Side-chain replacements in an antibody against an archaeal adenosylmethionine decarboxylase

A lysine on a strand near the C terminus of the target, an archaeal adenosylmethionine decarboxylase, lay where the heavy- and light-chain loops of a designed antibody Fv met. All structures and binding effects described here were computed, and none was measured.

Target: MNGQHFILDAVCGTEERAKLDDEKLMQKVLSELPDVIKMNKLAAPFIVRGAEHNPGLTGVAIIETSNIVLHTFTETGKFSLDIFSVRQIDEEKVLEYMREKFNFKILRRNMFERL

Starting Fv: VH: EVQLQESGPSLVKPSQTLSLTCSVTGDFITLDLESWIRKFPGNKLEYMGYILDEETINYHPSLKSRISITRDTSKNQYYLQLNSVTTEDTATYYCARDFLEYWGQGTSVTVSS VL: DIVLTQSPATLSVTPGDSVSLSCRASQSVFKELHWYQQKSHESPRLLIKYTSKLLSGIPSRFSGSGSGTDFTLSINSVETEDFGMYFCQQDDSESSTFGGGTKLEIK

Co-folded model of the target and the binder:
């Protein structure tokens, strides 16, 4: 079994920045991404709003032997996506999905072998 | 309508510092990513770097030791500073925003003694 | 550095011809490849984002295709306003780069 960890750091365009603070959108993303990577959810996504001095959202999808974390930074327009899976991650499909939800510039992306 | 306008000297001597201003009208710059691009004689384009805010700035590796990109939100302006110029820095300089969707007119800079 | 190689360097055509411009990357850039047009005495104009997404206001005779390392800009039935320079750009990392350009000129 060859697991992977996908990391995506990005900055959103001007018109998209309100989306980074949208709890309903984060709920949708974290509910749909498990299907994109072909993994079963174990619970509804858990989303927490950041403190006033660090505004943004953090959401976690808890999936079978895996997880997805999305963190948004509303003041700088950035987000960080982490996907750990015990299976291979289809990076192109993840990026295509994220492009459907956000307009962004990739700052960094990495794929690491795990397990 | 958002407009970008580059301004600065058209002639700079070698070893001096090139300083350019990008003035933005029609929108505030606080939530935008701004880039600097230059076009050399012979039509070669180079992405010089970008600024999102004071904590998020990126430079082309070949320029990193001599470039500075800054902004002044109260003046709605971005600035490019390029130190120790040579004749190889002769180019048309552009500012651009929204992931290069909107461009200024460009300003021609010649580096010559 | 990711090098983008555009070919041909110059393409001479008659209005009405259909053409394809090539951009090849030295390593995979997935679909993070954009196309620009620059006419004489004008600033560059973004035509296509992310390989194939046509910008609003760009004529439908323009299209893009490819992935990974090989990308194509197609112009179906070239019009006189289409002559000029065409550049590709990869944006798959913070260190973005442009291709050397293709000049589209009237035969």
């Amino acid at each position: 079994m060859n697991g992977q960890h996908f990391i995506l750091d990005a900055v959103c365009g001007t018109e998209e920045r309100a989306k980074l603070d949208d709890e309903k959108l984060m709920q949708k993303v974290l509910s749909e991404l498990p299907d994109v990577i072909k993994m079963n959810k174990l619970a509804a996504p858990f989303i927490v709003r950041g403190a006033e001095h660090n505004p943004g959202l953090t959401g976690v999808a808890i999936i079978e032997t895996s997880n997805i974390v999305l963190h948004t930074f509303t003041e700088t327009g950035k987000f960080s996506l982490d996907i750990f899976s015990v299976r291979q991650i289809d990076e192109e499909k993840v990026l295509e999905y994220m492009r459907e939800k956000f307009n962004f510039k990739i700052l960094r992306r990495n794929m690491f072998e795990r397990l | 309508e958002v407009q970008l306008q580059e301004s600065g000297p058209s002639l700079v001597k070698p070893s001096q510092t090139l300083s350019l201003t990008c003035s933005v009208t029609g929108d505030f710059i606080t939530l935008d990513l701004e880039s600097w691009i230059r076009k050399f004689p012979g039509n070669k384009l180079e992405y010089m770097g970008y600024i999102l805010d004071e904590e998020t700035i990126n430079y082309h590796p070949s320029l990193k030791s001599r470039i500075s990109i800054t902004r002044d939100t109260s003046k709605n302006q971005y600035y490019l500073q390029l130190n120790s110029v040579t004749t190889e820095d002769t180019a048309t300089y552009y500012c651009a925003r929204d992931f290069l969707e909107y461009w200024g007119q460009g300003t021609s800079v010649t580096v010559s003694s | 550095d990711i090098v983008l190689t555009q070919s041909p360097a110059t393409l001479s055509v008659t209005p009405g011809d259909s053409v394809s411009l090539s951009c090849r990357a030295s390593q995979s850039v997935f679909k993070e490849l954009h196309w620009y047009q620059q006419k004489s005495h004008e600033s560059p104009r973004l035509l296509i984002k992310y390989t194939s997404k046509l910008l609003s206001g760009i004529p439908s005779r323009f299209s893009g295709s490819g992935s990974g390392t090989d990308f194509t800009l197609s112009i179906n039935s070239v019009e006189t306003e289409d002559f000029g320079m065409y550049f590709c750009q990869q944006d798959d990392s913070e260190s973005s780069t442009f291709g050397g350009g293709t000049k589209l000129e009237i035969k």

Binder residues are marked HC (heavy chain) or LC (light chain) and numbered sequentially along each chain, not by an antibody scheme. Unmarked residues belong to the target. The lysine, K105, paired with LC D91 and packed against HC Y50 and HC F99. To one side, the heavy chain reached the loop around T14 and the strand bearing K78. To the other, the light chain met the helix carrying E96 and R99. The starting design was the first running best.

Against the running best, the HC L31V/L33Y variant tied on predicted affinity. In CDR-H1, the tyrosine packed on K105, which the leucine had only grazed, but HC V31 lacked the former backbone hydrogen bonds to T14 and R17. HC T56 also lost its bond to K78, so gains and losses may have cancelled.

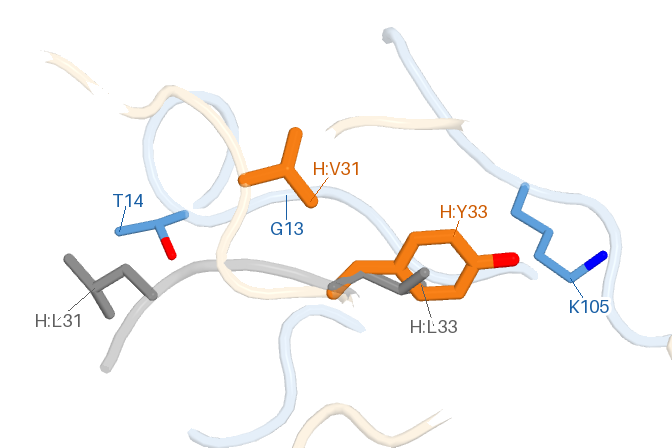
HC L31V/L33Y near G13, T14 and K105, with the old binder laid onto the new pose, old side chains gray, new ones orange and target residues blue. In every panel, a dashed line is a polar contact in that particular model; some don't hold up in repeat predictions, and the text doesn't count them.

When introduced together, HC D32K/LC Y50F had little effect on predicted binding. The lysine exchanged a hydrogen bond to T14 for packing there and a salt bridge to E15. In CDR-L2, phenylalanine kept the ring against R99 but, lacking a hydroxyl, lost the hydrogen bonds to R99, N103 and the F104 backbone. Those bonds were either dispensable or compensated.

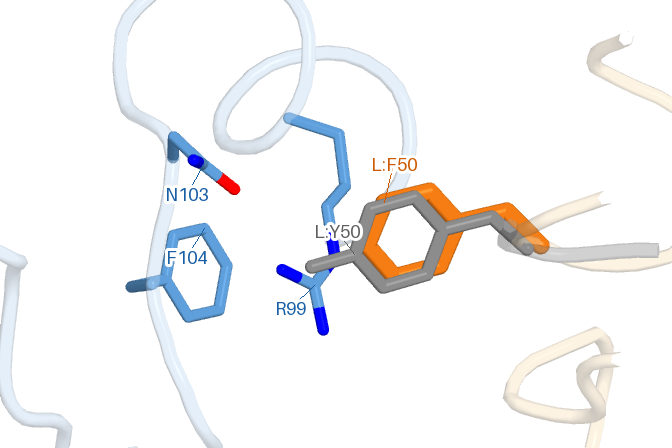
LC Y50F with target R99, N103 and F104.

With HC F99L, modelled binding was preserved. This CDR-H3 residue had packed on V11, C12, G13, F104 and K105. The smaller leucine gave up V11 and C12 and reached N103, while HC D98 gained a hydrogen bond to the T14 backbone. An aromatic ring appeared unnecessary here.

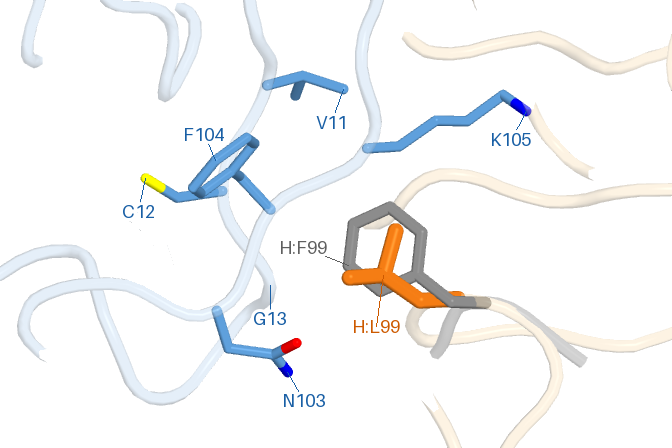
HC F99L with target V11 to G13 and N103 to K105.

The HC L33I/LC E32I variant lost heavily to the running best on predicted affinity. No reliable pose emerged. Isoleucine in CDR-L1 could not reproduce the salt bridge from LC E32 to R99, a plausible cost, although the branched replacement for the lightly engaged HC L33 could also have been responsible.

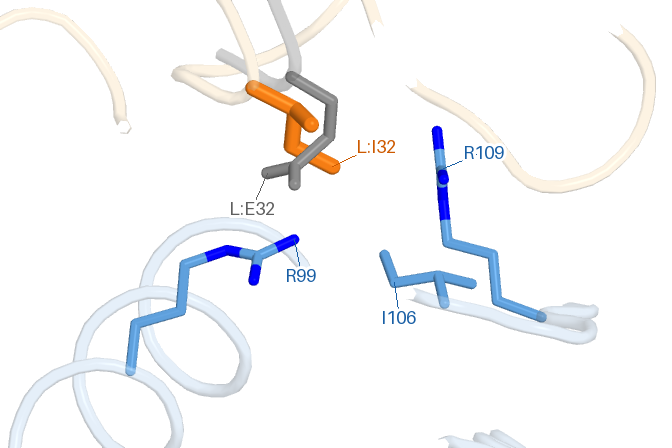
LC E32I with target R99, I106 and R109.

Introducing HC L33Q/T56S impaired predicted binding. Again the complex could not be placed with confidence. HC T56, in CDR-H2, had hydrogen-bonded to and packed on K78. Serine retained a hydroxyl, whereas glutamine made the hydrophobic HC 33 position polar, but this round could not separate their effects.

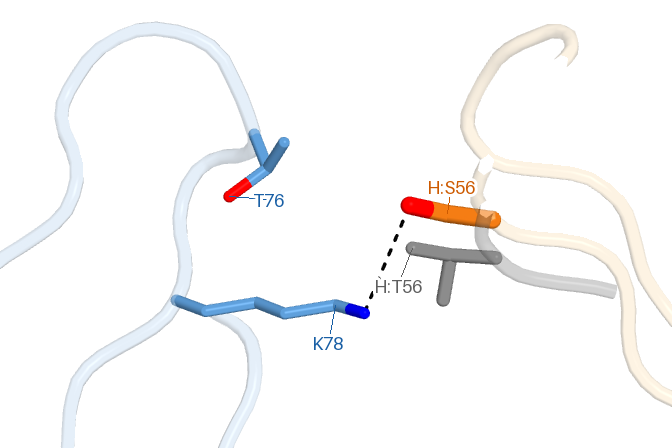
HC T56S with target T76 and K78.

For mutant HC L31Y/T56S, computed binding was maintained. The tyrosine kept the backbone bond to R17, lost that to T14 and packed on E75. The serine still hydrogen-bonded to K78. Its tolerance here suggested that HC L33Q had caused the preceding loss.

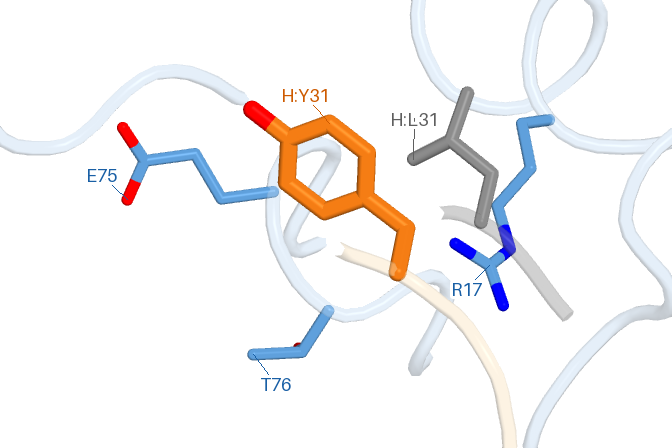
HC L31Y with target R17, E75 and T76.

The HC T56Q/LC D91Y variant drew level with the running best on predicted affinity. Glutamine left K78 for L107, and the CDR-L3 tyrosine packed on K105 without the aspartate's salt bridge. Meanwhile HC D53 paired with K78, perhaps making up for the lost polar contacts.

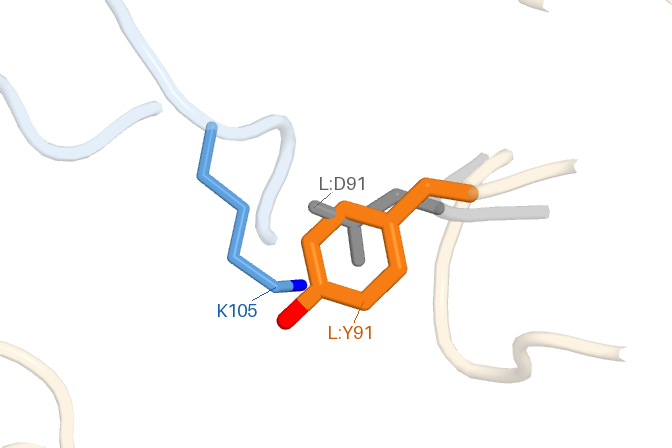
LC D91Y with target K105.

Placing HC F99D in the binder left predicted binding about the same. The aspartate merely brushed K105, and the phenylalanine's broad packing disappeared. The contacts did not explain this tolerance, which warned that a well-packed residue need not be essential.

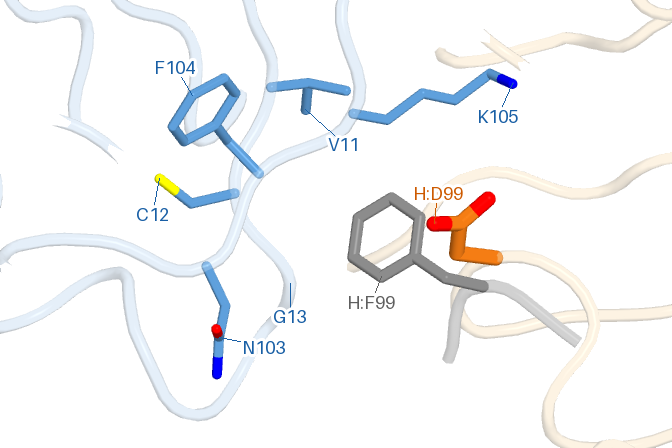
HC F99D with target V11 to G13 and N103 to K105.

With HC T30N/LC E94D, expected binding was unchanged. Neither residue at HC 30 engaged the target steadily. Shortening the CDR-L3 acid removed its packing on L107, a contact that apparently contributed little.

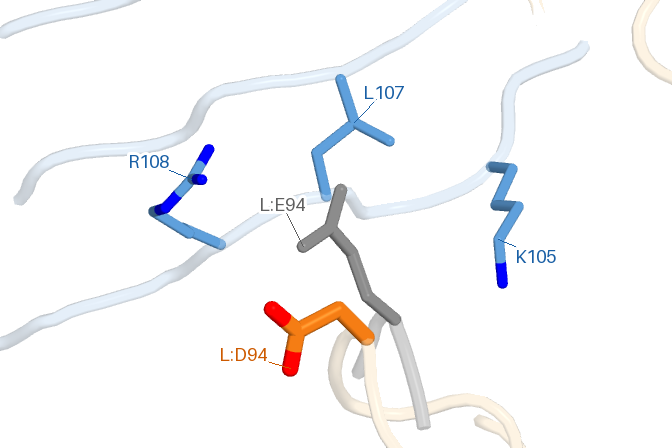
LC E94D with target K105, L107 and R108.

Against the running best, the HC L31G/LC E94Q variant won on predicted affinity. Glycine kept the backbone bond to R17, which needed no side chain, but lost that to T14. The neutral glutamine no longer packed on L107. Elsewhere, HC D53 paired with K78 and LC F30 withdrew from E91 and R109. Added loop flexibility or the removal of a charge may have helped, but neither replacement was tested alone. Both were carried forward.

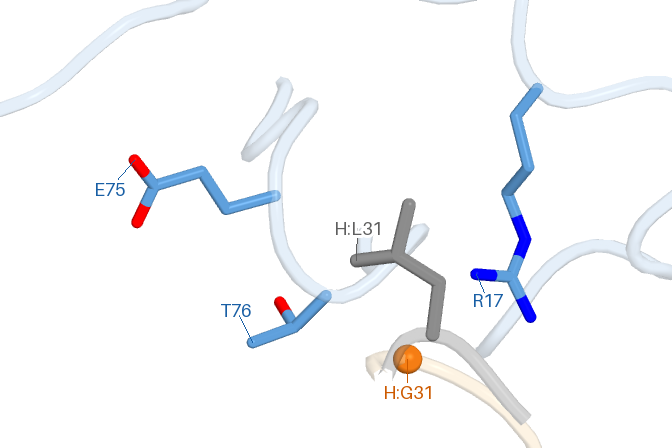
HC L31G near R17, E75 and T76, with the old binder laid onto the new pose.

Introduced into this new running best, HC D32W had no clear effect on predicted binding. The aspartate now only skimmed T14 and R17, whereas tryptophan packed on T14. HC D98 gained hydrogen bonds to T14 and HC E101 to N103, while LC E32 lost its packing on I106, with no net benefit.

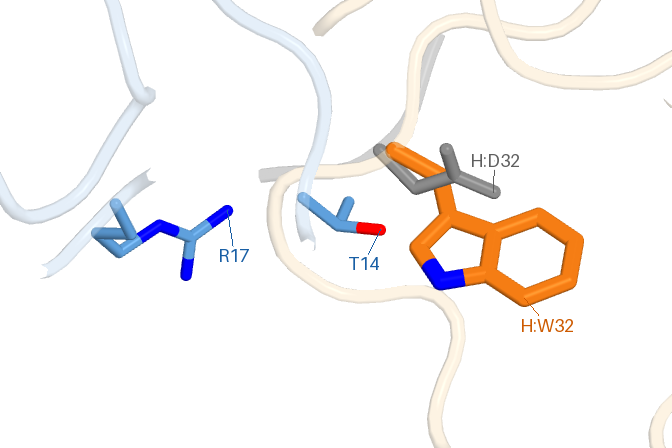
HC D32W with target T14 and R17.

For mutant HC L52D/LC D91N, modelled binding was diminished. HC L52 had packed on V11 and K78. Its replacement formed a salt bridge with K78, but HC D53 and HC T56 lost their hold on that lysine. The asparagine reduced the K105 salt bridge to a hydrogen bond. Because LC D91Y had been tolerated, the lost leucine packing was the likelier cause, though neither change was isolated.

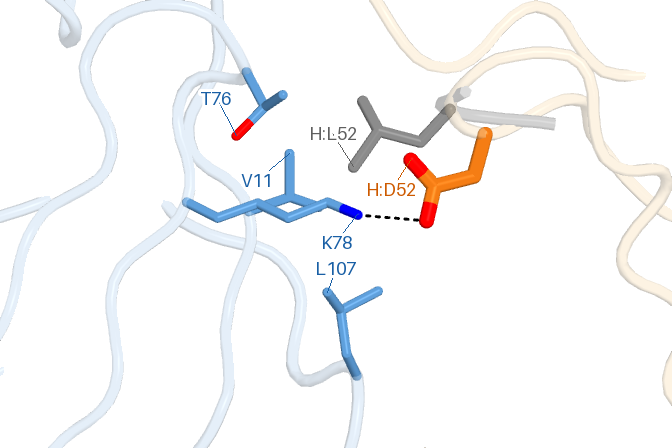
HC L52D with target V11, T76, K78 and L107.

The LC Y50D variant lost to the running best on predicted affinity. Aspartate formed a salt bridge with R99 and still packed on it, but the ring and the hydrogen bond to the F104 backbone were gone. Since phenylalanine had been tolerated in a paired replacement, R99 seemed to prefer an aromatic face here to an opposite charge.

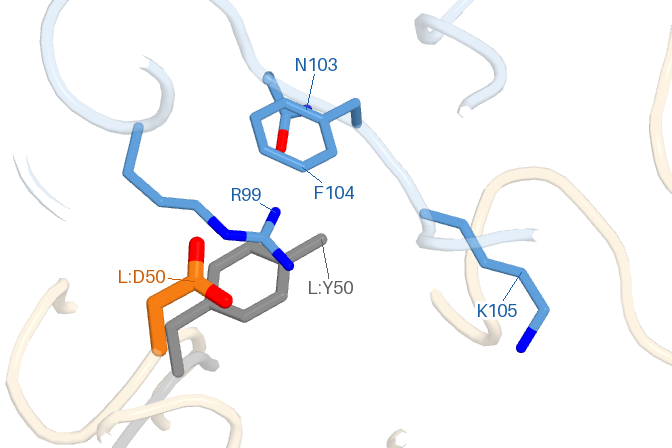
LC Y50D with target R99 and N103 to K105.

When introduced together, HC Y102W/LC Y50K severely impaired predicted binding. The pose became too uncertain to read. Lysine removed the same ring and would have put a positive charge beside R99, a likely penalty. HC Y102 in CDR-H3 had made no steady contact, but an indirect effect of tryptophan could not be excluded.

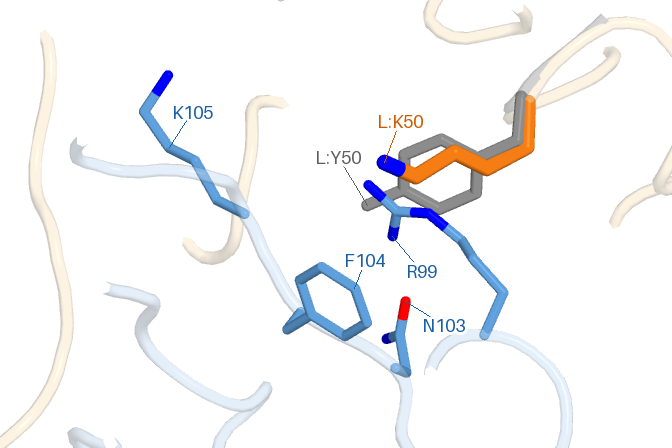
LC Y50K near R99 and N103 to K105, with the variant laid onto the earlier design's pose.

With HC F99L/LC D92L, computed binding was greatly enhanced. HC L99 again packed on G13 and N103 to K105, and HC D98 hydrogen-bonded to T14. In CDR-L3, LC L92 traded a salt bridge with R109 for a backbone hydrogen bond and packing against that arginine. HC F99L alone had been neutral in the starting design, which pointed to LC D92L or to the combination. An exposed salt bridge can return little once both charges have paid to shed water. Both replacements entered the running best.

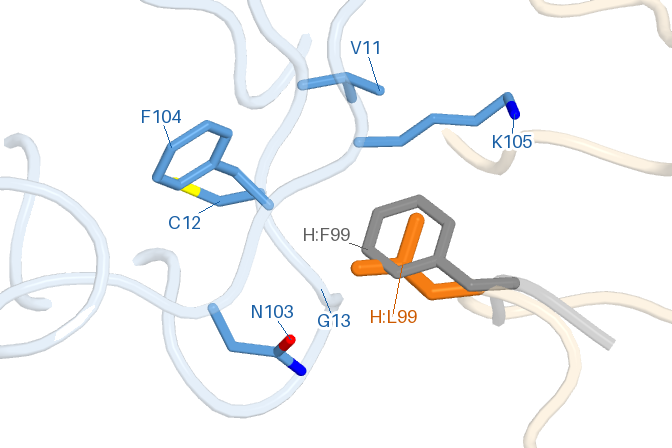
HC F99L with target V11 to G13 and N103 to K105.

The HC F28S variant tied with the running best on predicted affinity. This CDR-H1 position made no steady target contact in either form. A salt bridge from LC K31 to E96 reappeared elsewhere without evident benefit.

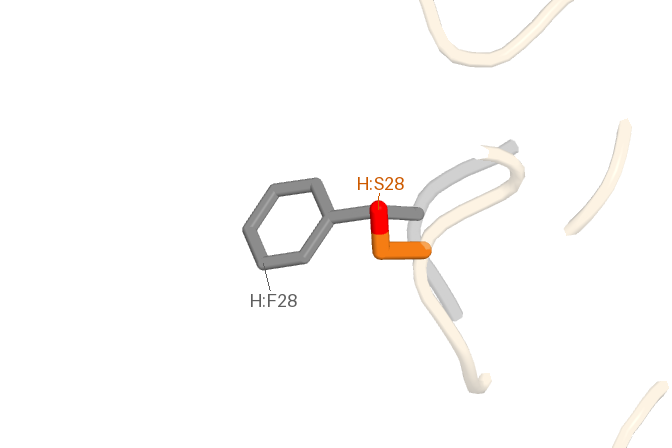
HC F28S, with no target residue close enough to be drawn.

Introducing HC D32V improved predicted binding. Both aspartate and valine packed on T14, so the contacts did not account for the gain. A small nonpolar group may have suited the threonine's methyl group and cost less to desolvate, whereas the long lysine and bulky tryptophan had brought no gain in earlier backgrounds. The valine was carried forward.

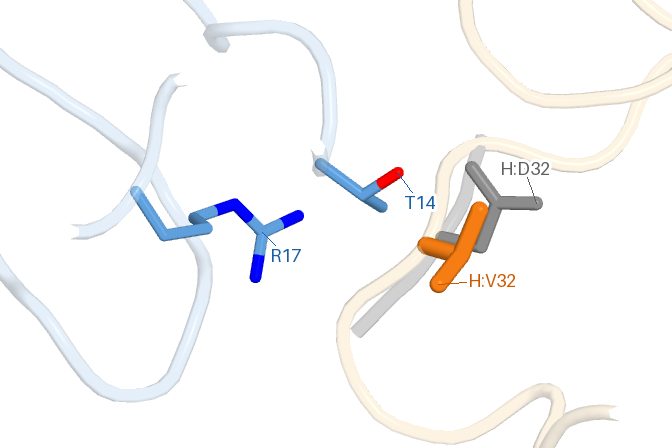
HC D32V with target T14 and R17.

For mutant LC L92A, expected binding was preserved. Alanine kept the backbone hydrogen bond to R109 and lost the side-chain packing, while LC F30 came to rest against that arginine. The earlier gain therefore probably owed more to the backbone bond or the removal of the acid than to leucine's bulk. LC L92 was retained.

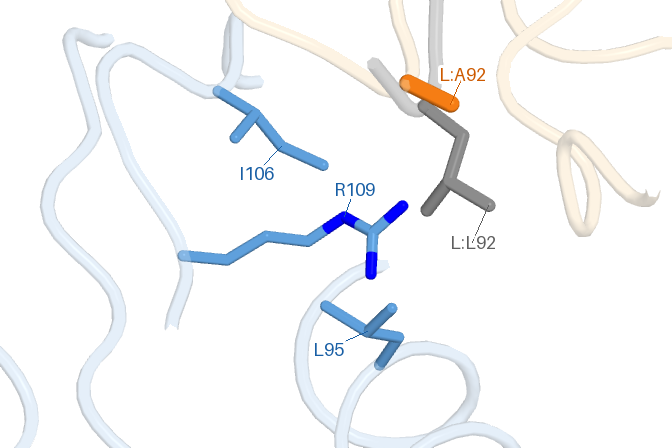
LC L92A with target L95, I106 and R109.

The best design overall carried HC L31G/D32V/F99L and LC D92L/E94Q. It had a confidently modelled interface and was predicted to bind far better than the start.

Final Fv: VH: EVQLQESGPSLVKPSQTLSLTCSVTGDFITGVLESWIRKFPGNKLEYMGYILDEETINYHPSLKSRISITRDTSKNQYYLQLNSVTTEDTATYYCARDLLEYWGQGTSVTVSS VL: DIVLTQSPATLSVTPGDSVSLSCRASQSVFKELHWYQQKSHESPRLLIKYTSKLLSGIPSRFSGSGSGTDFTLSINSVETEDFGMYFCQQDLSQSSTFGGGTKLEIK

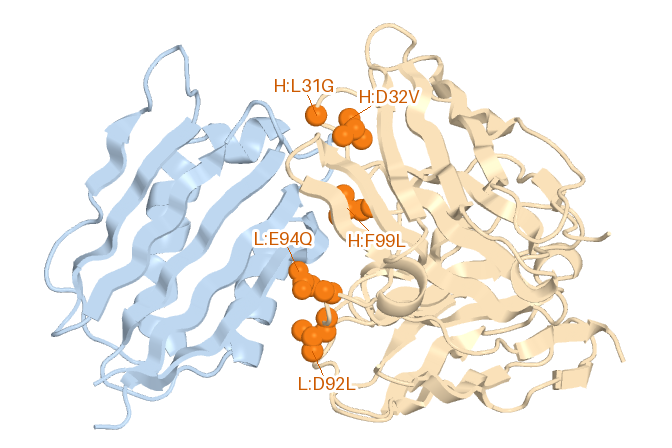
The final complex, with the target pale blue, the binder pale orange and side chains that differ from the start as orange spheres.

On the light-chain side of this target, the predictions favored an aromatic ring at LC 50 against R99 and, less certainly, an acid at LC 32 to pair with that arginine. R109 was best met by a neutral residue at LC 92 that offered a backbone hydrogen bond. On the heavy-chain side, they favored a small hydrophobic side chain at HC 32 against T14 and leucine at HC 52 over V11 and K78, with HC D53 and HC T56 supplying polar partners for that lysine. Glycine at HC 31 and glutamine at LC 94 were favored as a pair. The residues around K105 were more forgiving, with HC 99 accepting varied side chains and LC 91 an aspartate or a tyrosine.

The predictions argued against either charge at LC 50 and, on the evidence of paired replacements, against an acid at HC 52 or glutamine at HC 33. Although the site was rich in lysine and arginine, placing an acid opposite each was not favored, and the designs predicted to bind best had fewer acids than the start.